# Mutating a minibinder against Helicobacter TsaB

The target is TsaB from Helicobacter.

Target sequence: MRHIDIVLFSASSPLLCGVYENNTLIEQVQSNELLLVALPRVFESLLPTPKQNPAYADSKINAIYYANGPGSFSALKLTHIFLHTLSNLYDIRLFATSSFYFTQSAYIRAFGTSCFYRNENGEISLVQNVNQDVSNQNAINQNTTDSGVMKNNASFFLPQRLDKSAFNLPTEPLYILPPL

Starting binder sequence: MAFTEEQVEGFVERMKRISDRMIESIVERSEDLSEEEKEEMEARMRKKAAAKIERATEELRELLQ

Co-folded model of the target and the binder:
Amino acid sequence: MRHIDIVLFSASSPLLCGVYENNTLIEQVQSNELLLVALPRVFESLLPTPKQNPAYADSKINAIYYANGPGSFSALKLTHIFLHTLSNLYDIRLFATSSFYFTQSAYIRAFGTSCFYRNENGEISLVQNVNQDVSNQNAINQNTTDSGVMKNNASFFLPQRLDKSAFNLPTEPLYILPPL
Amino acid sequence: MAFTEEQVEGFVERMKRISDRMIESIVERSEDLSEEEKEEMEARMRKKAAAKIERATEELRELLQ
Repeated sequence: MRHIDIVLFSASSPLLCGVYENNTLIEQVQSNELLLVALPRVFESLLPTPKQNPAYADSKINAIYYANGPGSFSALKLTHIFLHTLSNLYDIRLFATSSFYFTQSAYIRAFGTSCFYRNENGEISLVQNVNQDVSNQNAINQNTTDSGVMKNNASFFLPQRLDKSAFNLPTEPLYILPPL
Repeated sequence: MAFTEEQVEGFVERMKRISDRMIESIVERSEDLSEEEKEEMEARMRKKAAAKIERATEELRELLQ
């Protein structure tokens, strides 16, 4: 019996899902499909099969480590419903961290011209129109994609090594509201 | 963005397949149970899974309406 962990980023597109053994990424899937379609499909594709390890027909998923937000409200709620259904049925533990664990940027695009911003103290807020004035290297760092393949949004990734201690947030959606 | 009923049904079908594979795996790994005990455990698990998936489906439809 192999014990594996799943790491899931589904707070926005693209969906990233990884299989970890001994805190090391061994398989990764990415999807740009609509989350309602992608989430169950990707999870099903990562269940162990006899082809991947004939002596290991089924593995035990010990836990799912995921981003509880910030992100799209519908994506966070859909993720919550899916993961808690699985956890309740199959004794899978859930651990949550911030979406900022999955990027090096202090900014994550939210809606329109607004971004989620994480300050040096780890506090998250919704800020307006700050992509152009993010740093001394404003537009060049974030929004100058004409000469390169850079996106106008933060790139998300799965870490090669899983830091379980970072996943210490409540397993409930983190909804960030705009300031009044 | 509105989801279609077909998309919701697709989600439910995949959830059921995931559930079936996980239940089969758990039953197969229960080496200390008799065949009768395995059959009883499987029936309880499938009944619980059907109920939980139905509830998740209802929550999804409320969310996506």

All structures and binding changes here are computed predictions, not laboratory measurements.

## Step 1: R14Y

In the binder's first helix, R14 rests against target P40 and R41 and forms a salt bridge with E44. Does R14Y weaken or strengthen association with the target?

Prediction: It weakens it greatly, so the starting design remains the baseline. Tyrosine keeps the P40 and R41 contacts, but the salt bridge goes and binder R17 stops packing against E44. A looser hold on that glutamate may contribute.

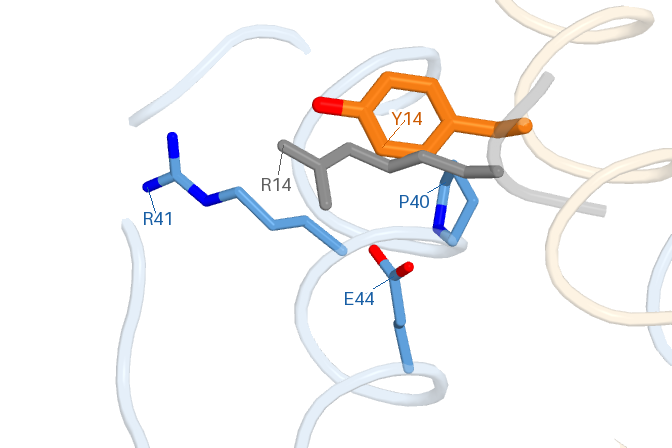
R14Y beside target P40, R41 and E44, with the old side chain gray, the new one orange and target residues blue. In every panel, a dashed line is a polar contact in that particular model; the description keeps to bonds found in a majority of the models.

## Step 2: R21T

Binder R21, further along the first helix, touches target L47. What does R21T mean for binding?

Prediction: Enhanced binding, and R21T enters the baseline. Threonine still touches L47. The contacts offer no clear explanation, though a short, uncharged side chain may sit more comfortably beside leucine.

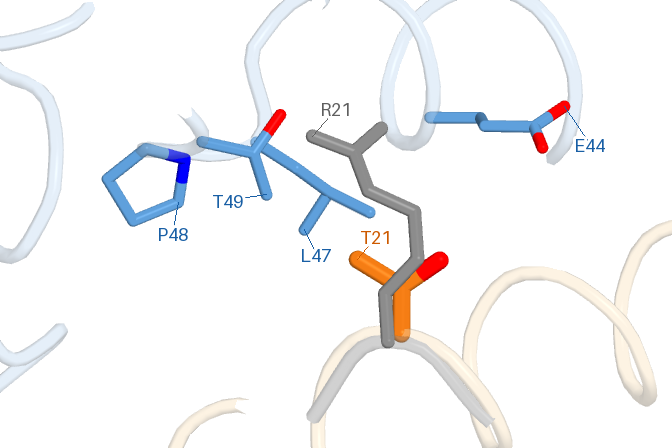
R21T near target E44, L47, P48 and T49.

## Step 3: S25Q

Binder S25, in the first helix, has no lasting contact with the target. Does S25Q reduce binding?

Prediction: No, it increases it, and S25Q is carried forward. Glutamine hydrogen-bonds to the backbone of target P48, probably thanks to its longer reach. Binder S19 and R29 also gain hydrogen bonds to target Y90 and S59 respectively, while binder M22 leaves target L47.

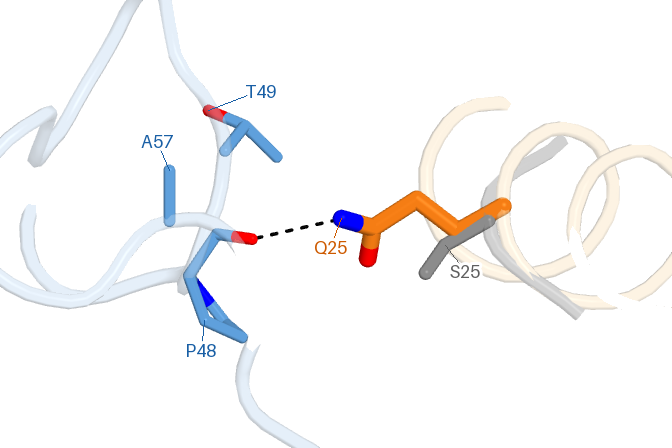
S25Q near target P48, T49 and A57.

## Step 4: S19Y, R29S, A49V and E59L

In the binder's first helix, S19 hydrogen-bonds to target Y90, while R29 touches target M1 and bonds to the backbone of A57 and S59. In its second helix, A49 meets target L89 and E59 meets target I81. Do S19Y, R29S, A49V and E59L together weaken or strengthen association?

Prediction: They weaken it greatly, and none is kept. The binder cannot be placed reliably, so its new contacts are unknown. Crowding at position 19 or lost hydrogen bonds are plausible causes, but no single mutation can be blamed.

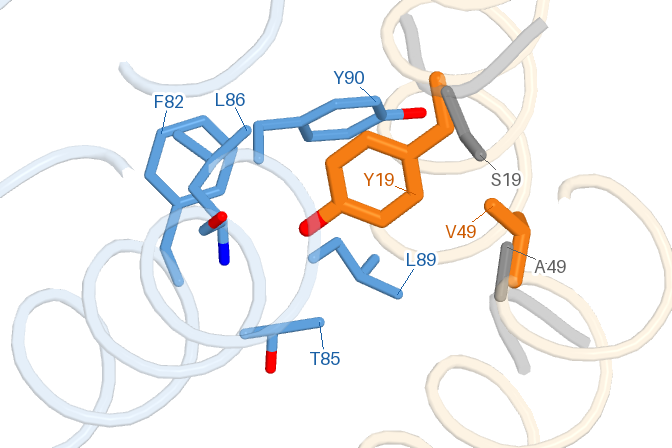
S19Y and A49V near target F82, T85, L86, L89 and Y90.

## Step 5: F11M, I18T, T21V and A49N

On the binder's first helix, F11 contacts target L36, P40, L78 and F82; I18 contacts P40, F43, E44, L47 and F82; and T21 contacts L47. On the second, A49 meets target L89. How do F11M, I18T, T21V and A49N together affect binding?

Prediction: Greatly reduced binding, so the baseline stands. Binder M11, V21 and N49 keep the old partners, but T18 retains only F43, and binder S19 and I23 lose contacts with target Y90. Poorer hydrophobic filling at position 18 is a likely cause, though I18T is not tested alone.

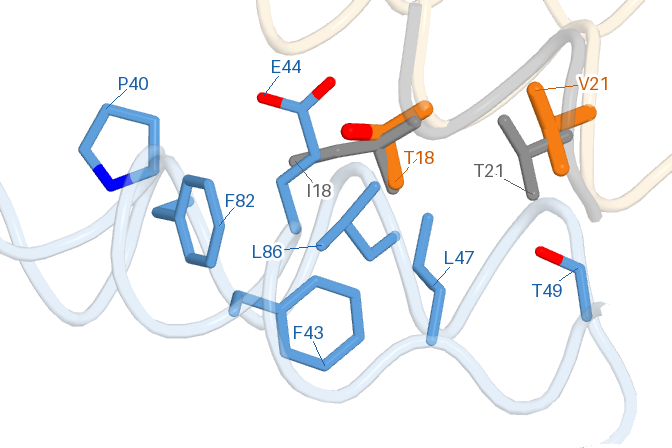
I18T and T21V near target P40, F43, E44, L47 and F82.

## Step 6: Q7K

Binder Q7, early in the first helix, only grazes target L34 and L36. Does Q7K reduce binding?

Prediction: No, binding holds about level, and the mutation is not adopted. Lysine lies against target L34, L36 and V37, while binder F3 loses L34. The gain and loss may cancel.

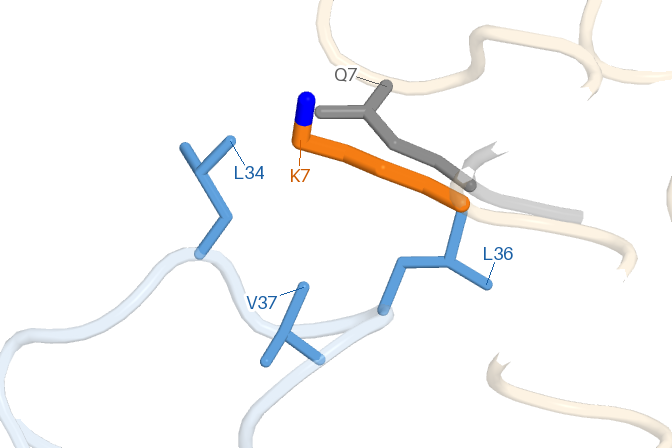
Q7K near target L34, L36 and V37.

## Step 7: M1N

Binder M1, in the loop that begins the chain, brushes target S74. Does M1N weaken or strengthen association?

Prediction: It does neither appreciably, and the baseline is unchanged. Asparagine finds no stable partner, suggesting that this end of the binder contributes little.

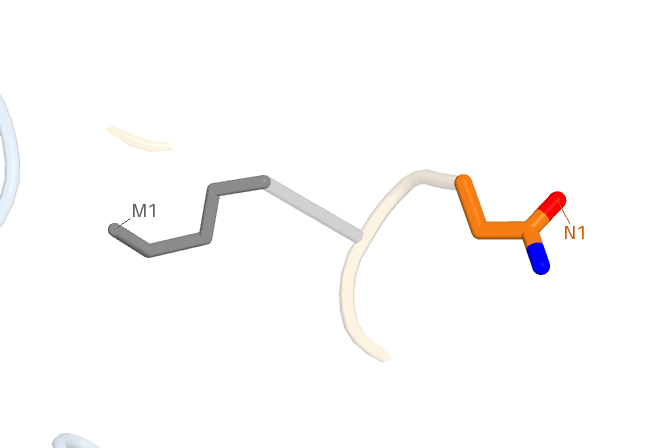
M1N, with the old binder overlaid on the new pose and no target residue near enough to draw.

## Step 8: L60R

Binder L60, in the second helix, sits against target L36. What is the binding consequence of L60R?

Prediction: Sharply reduced binding, so leucine stays. Arginine touches target I81 instead. Binder K48 loses its hydrogen bond to the backbone of target N88 and its contact with L89, and binder E59 loses I81. A long, charged side chain on this hydrophobic surface probably displaces the helix.

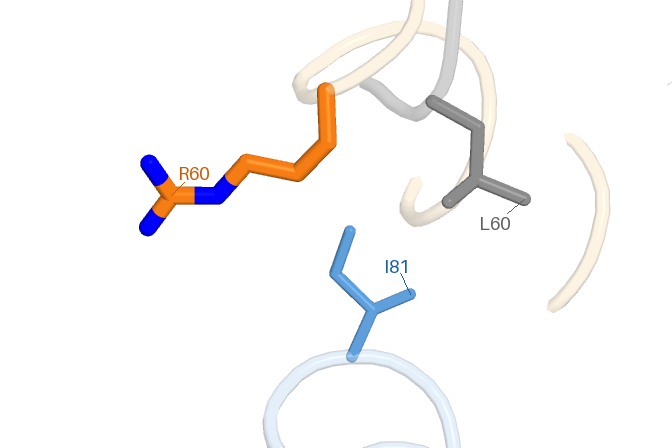
L60R near target I81, with the old binder overlaid on the new pose.

## Step 9: L60D

The same binder leucine, in contact with target L36, now becomes aspartate. Does L60D reduce binding?

Prediction: Yes, it reduces it greatly, and the mutation is discarded. Aspartate also trades L36 for I81, and again binder K48 loses its bond to target N88 and binder E59 leaves I81. With both charges faring badly, the site appears to prefer a nonpolar residue.

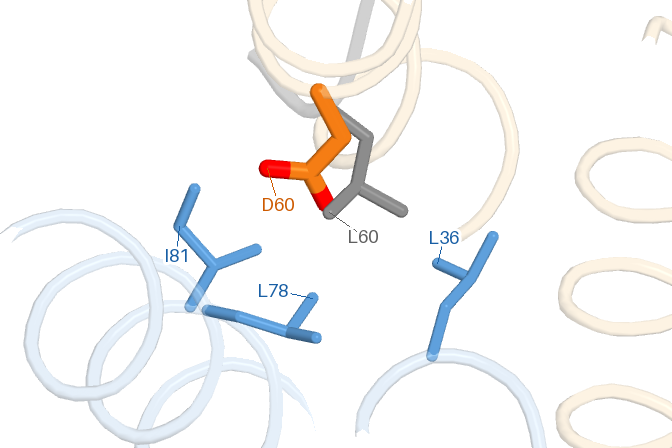
L60D near target L36, L78 and I81.

## Step 10: R14Y

In the baseline carrying R21T and S25Q, binder R14 lies against target P40, R41 and E44, with a salt bridge to E44. Does R14Y weaken or strengthen association in this setting?

Prediction: It weakens it, and the baseline stands. Tyrosine touches the same residues but cannot pair charges with E44, which may explain the cost. Binder S19 and I23 also lose contacts with target Y90.

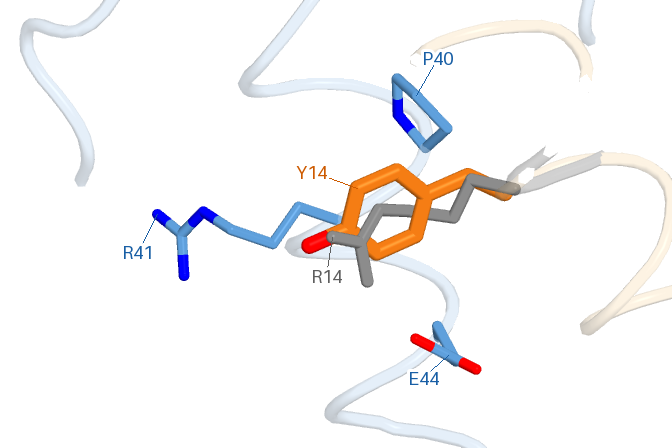
R14Y near target P40, R41 and E44.

## Step 11: Q7N

Binder Q7 still makes only glancing contact with target L34 and L36. What does Q7N do to binding?

Prediction: Binding is essentially unaltered, and glutamine stays. Asparagine settles against L36 and binder M1 picks up L34, but these contacts seem to add little.

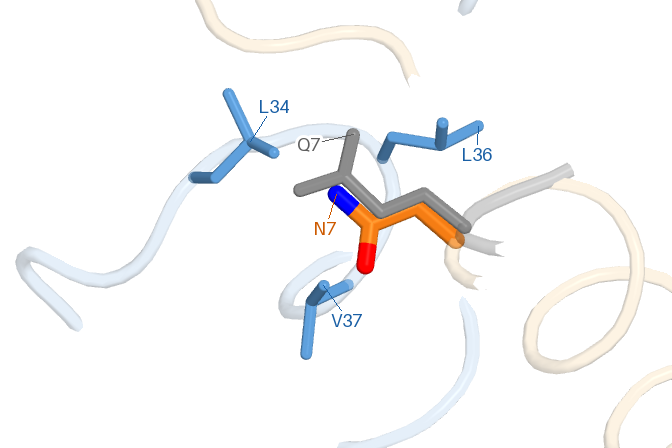
Q7N near target L34, L36 and V37.

## Step 12: F11K

Binder F11, in the first helix, nestles among target L36, P40, L78 and F82. Does F11K reduce binding?

Prediction: Yes, by a large margin, so phenylalanine is retained. Lysine reaches L36, P40 and F82 but not L78, which binder F3 now touches. Placing a charge where an aromatic ring fills a hydrophobic patch is probably costly even when most contacts survive.

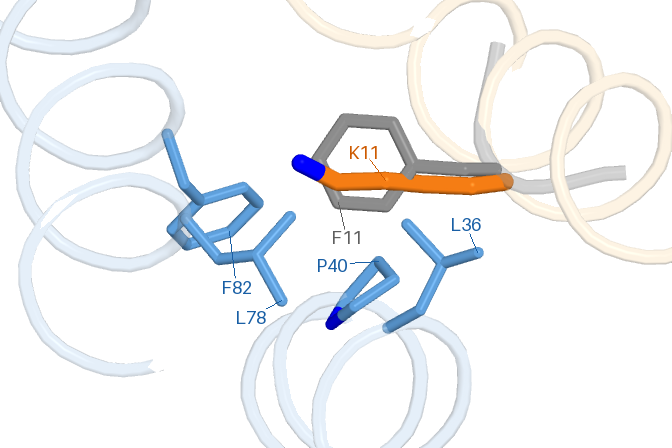
F11K near target L36, P40, L78 and F82.

## Step 13: Q7K, R14Y, I23T and L60I

In the binder's first helix, Q7 skims target L34 and L36, R14 meets P40 and R41 and pairs with E44, and I23 rests on Y90. In the second, L60 touches target L36. Do Q7K, R14Y, I23T and L60I together weaken or strengthen association?

Prediction: They strengthen it, and all four join the baseline. Binder K7 contacts L34, L36 and V37, Y14 keeps its neighbours without the salt bridge, and T23 hardly reaches Y90. Binder I60 spans target L36, L78 and I81, while binder F3 loses L34 and L36 and binder F11 loses L78.

Broader hydrophobic packing by isoleucine may help, but neither L60I nor I23T is tested alone. Since Q7K alone is predicted to be neutral and R14Y harmful, the other changes may offset or remove the cost of tyrosine.

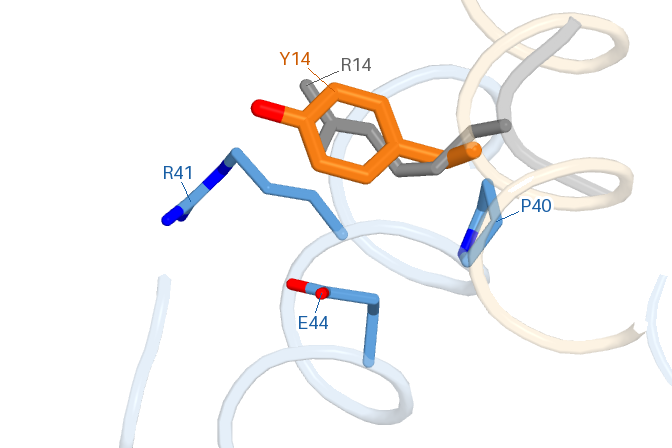
R14Y, one of this step's mutations, near target P40, R41 and E44.

## Step 14: R29T

Binder R29, late in the first helix, touches target M1 and K60 and hydrogen-bonds to the backbone of S59. How does binding respond to R29T?

Prediction: It is about unchanged, and arginine stays. Threonine keeps only target M1, but other bonds may compensate. Binder Q25 switches from the backbone of target P48 to that of S59, binder T23 bonds to target Y90, and binder R17 forms a salt bridge with target E44.

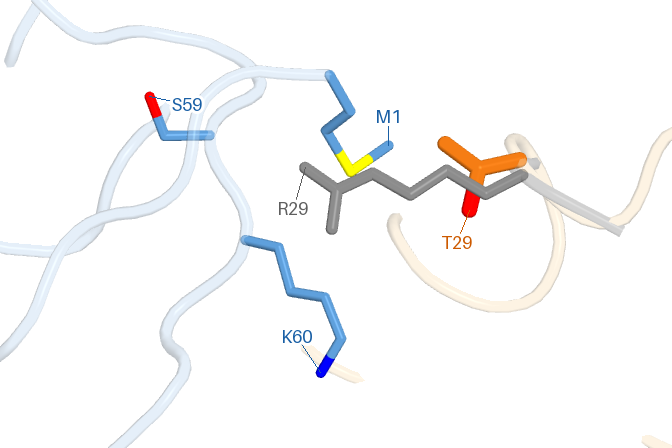
R29T near target M1, S59 and K60.

## Step 15: I26M

Binder I26, in the first helix, lies just within reach of target Y90. Does I26M reduce binding?

Prediction: No, binding holds, and the baseline stays as it is. Methionine likewise only grazes Y90, suggesting a peripheral position. Elsewhere, binder M22 and T23 gain contacts with target L47 and Y90 respectively, while binder I60 loses target L36.

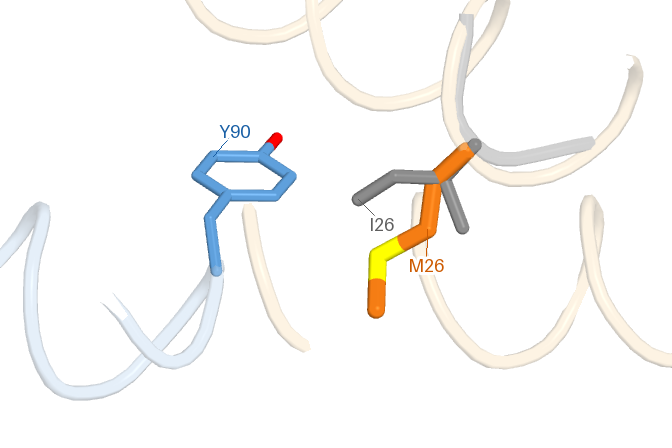
I26M near target Y90.

## Which design comes out best?

The design from step 13, carrying Q7K, R14Y, R21T, I23T, S25Q and L60I, is predicted to bind far better than the start, with a confidently modelled interface.

Final binder sequence: MAFTEEKVEGFVEYMKRISDTMTEQIVERSEDLSEEEKEEMEARMRKKAAAKIERATEEIRELLQ

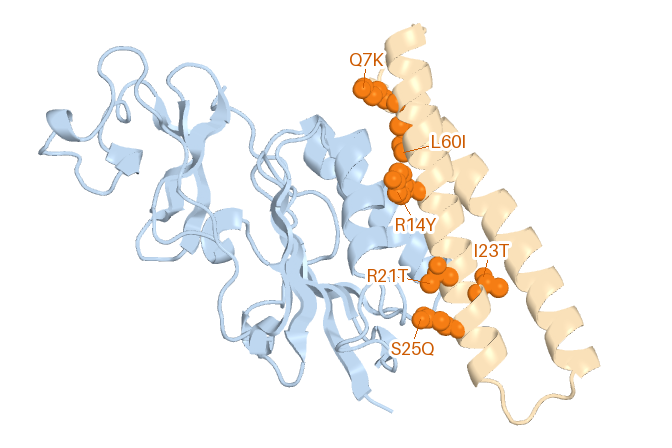
The final complex, with the target pale blue, the binder pale orange and side chains that differ from the start as orange spheres.

## What does this target want from a binder?

The predictions favor hydrophobic side chains at the centre of the interface: binder F11 against target L36, P40 and F82, and leucine or isoleucine at binder position 60 near target L36, L78 and I81. Binder I18, against target F43, L47 and F82, probably belongs with them, though it changes only alongside other mutations.

Around that centre, they favor threonine over arginine at binder position 21, and a glutamine at 25 that reaches the target backbone. Hydrogen bonds from binder S19 to target Y90 and from binder K48 to target N88 persist in the best design. Binder positions 1, 7, 26 and 29 tolerate the single mutations tried.

The predictions argue against lysine at binder position 11, either charge at 60, and replacing R14 with tyrosine on its own, although that mutation can be part of a favorable combination.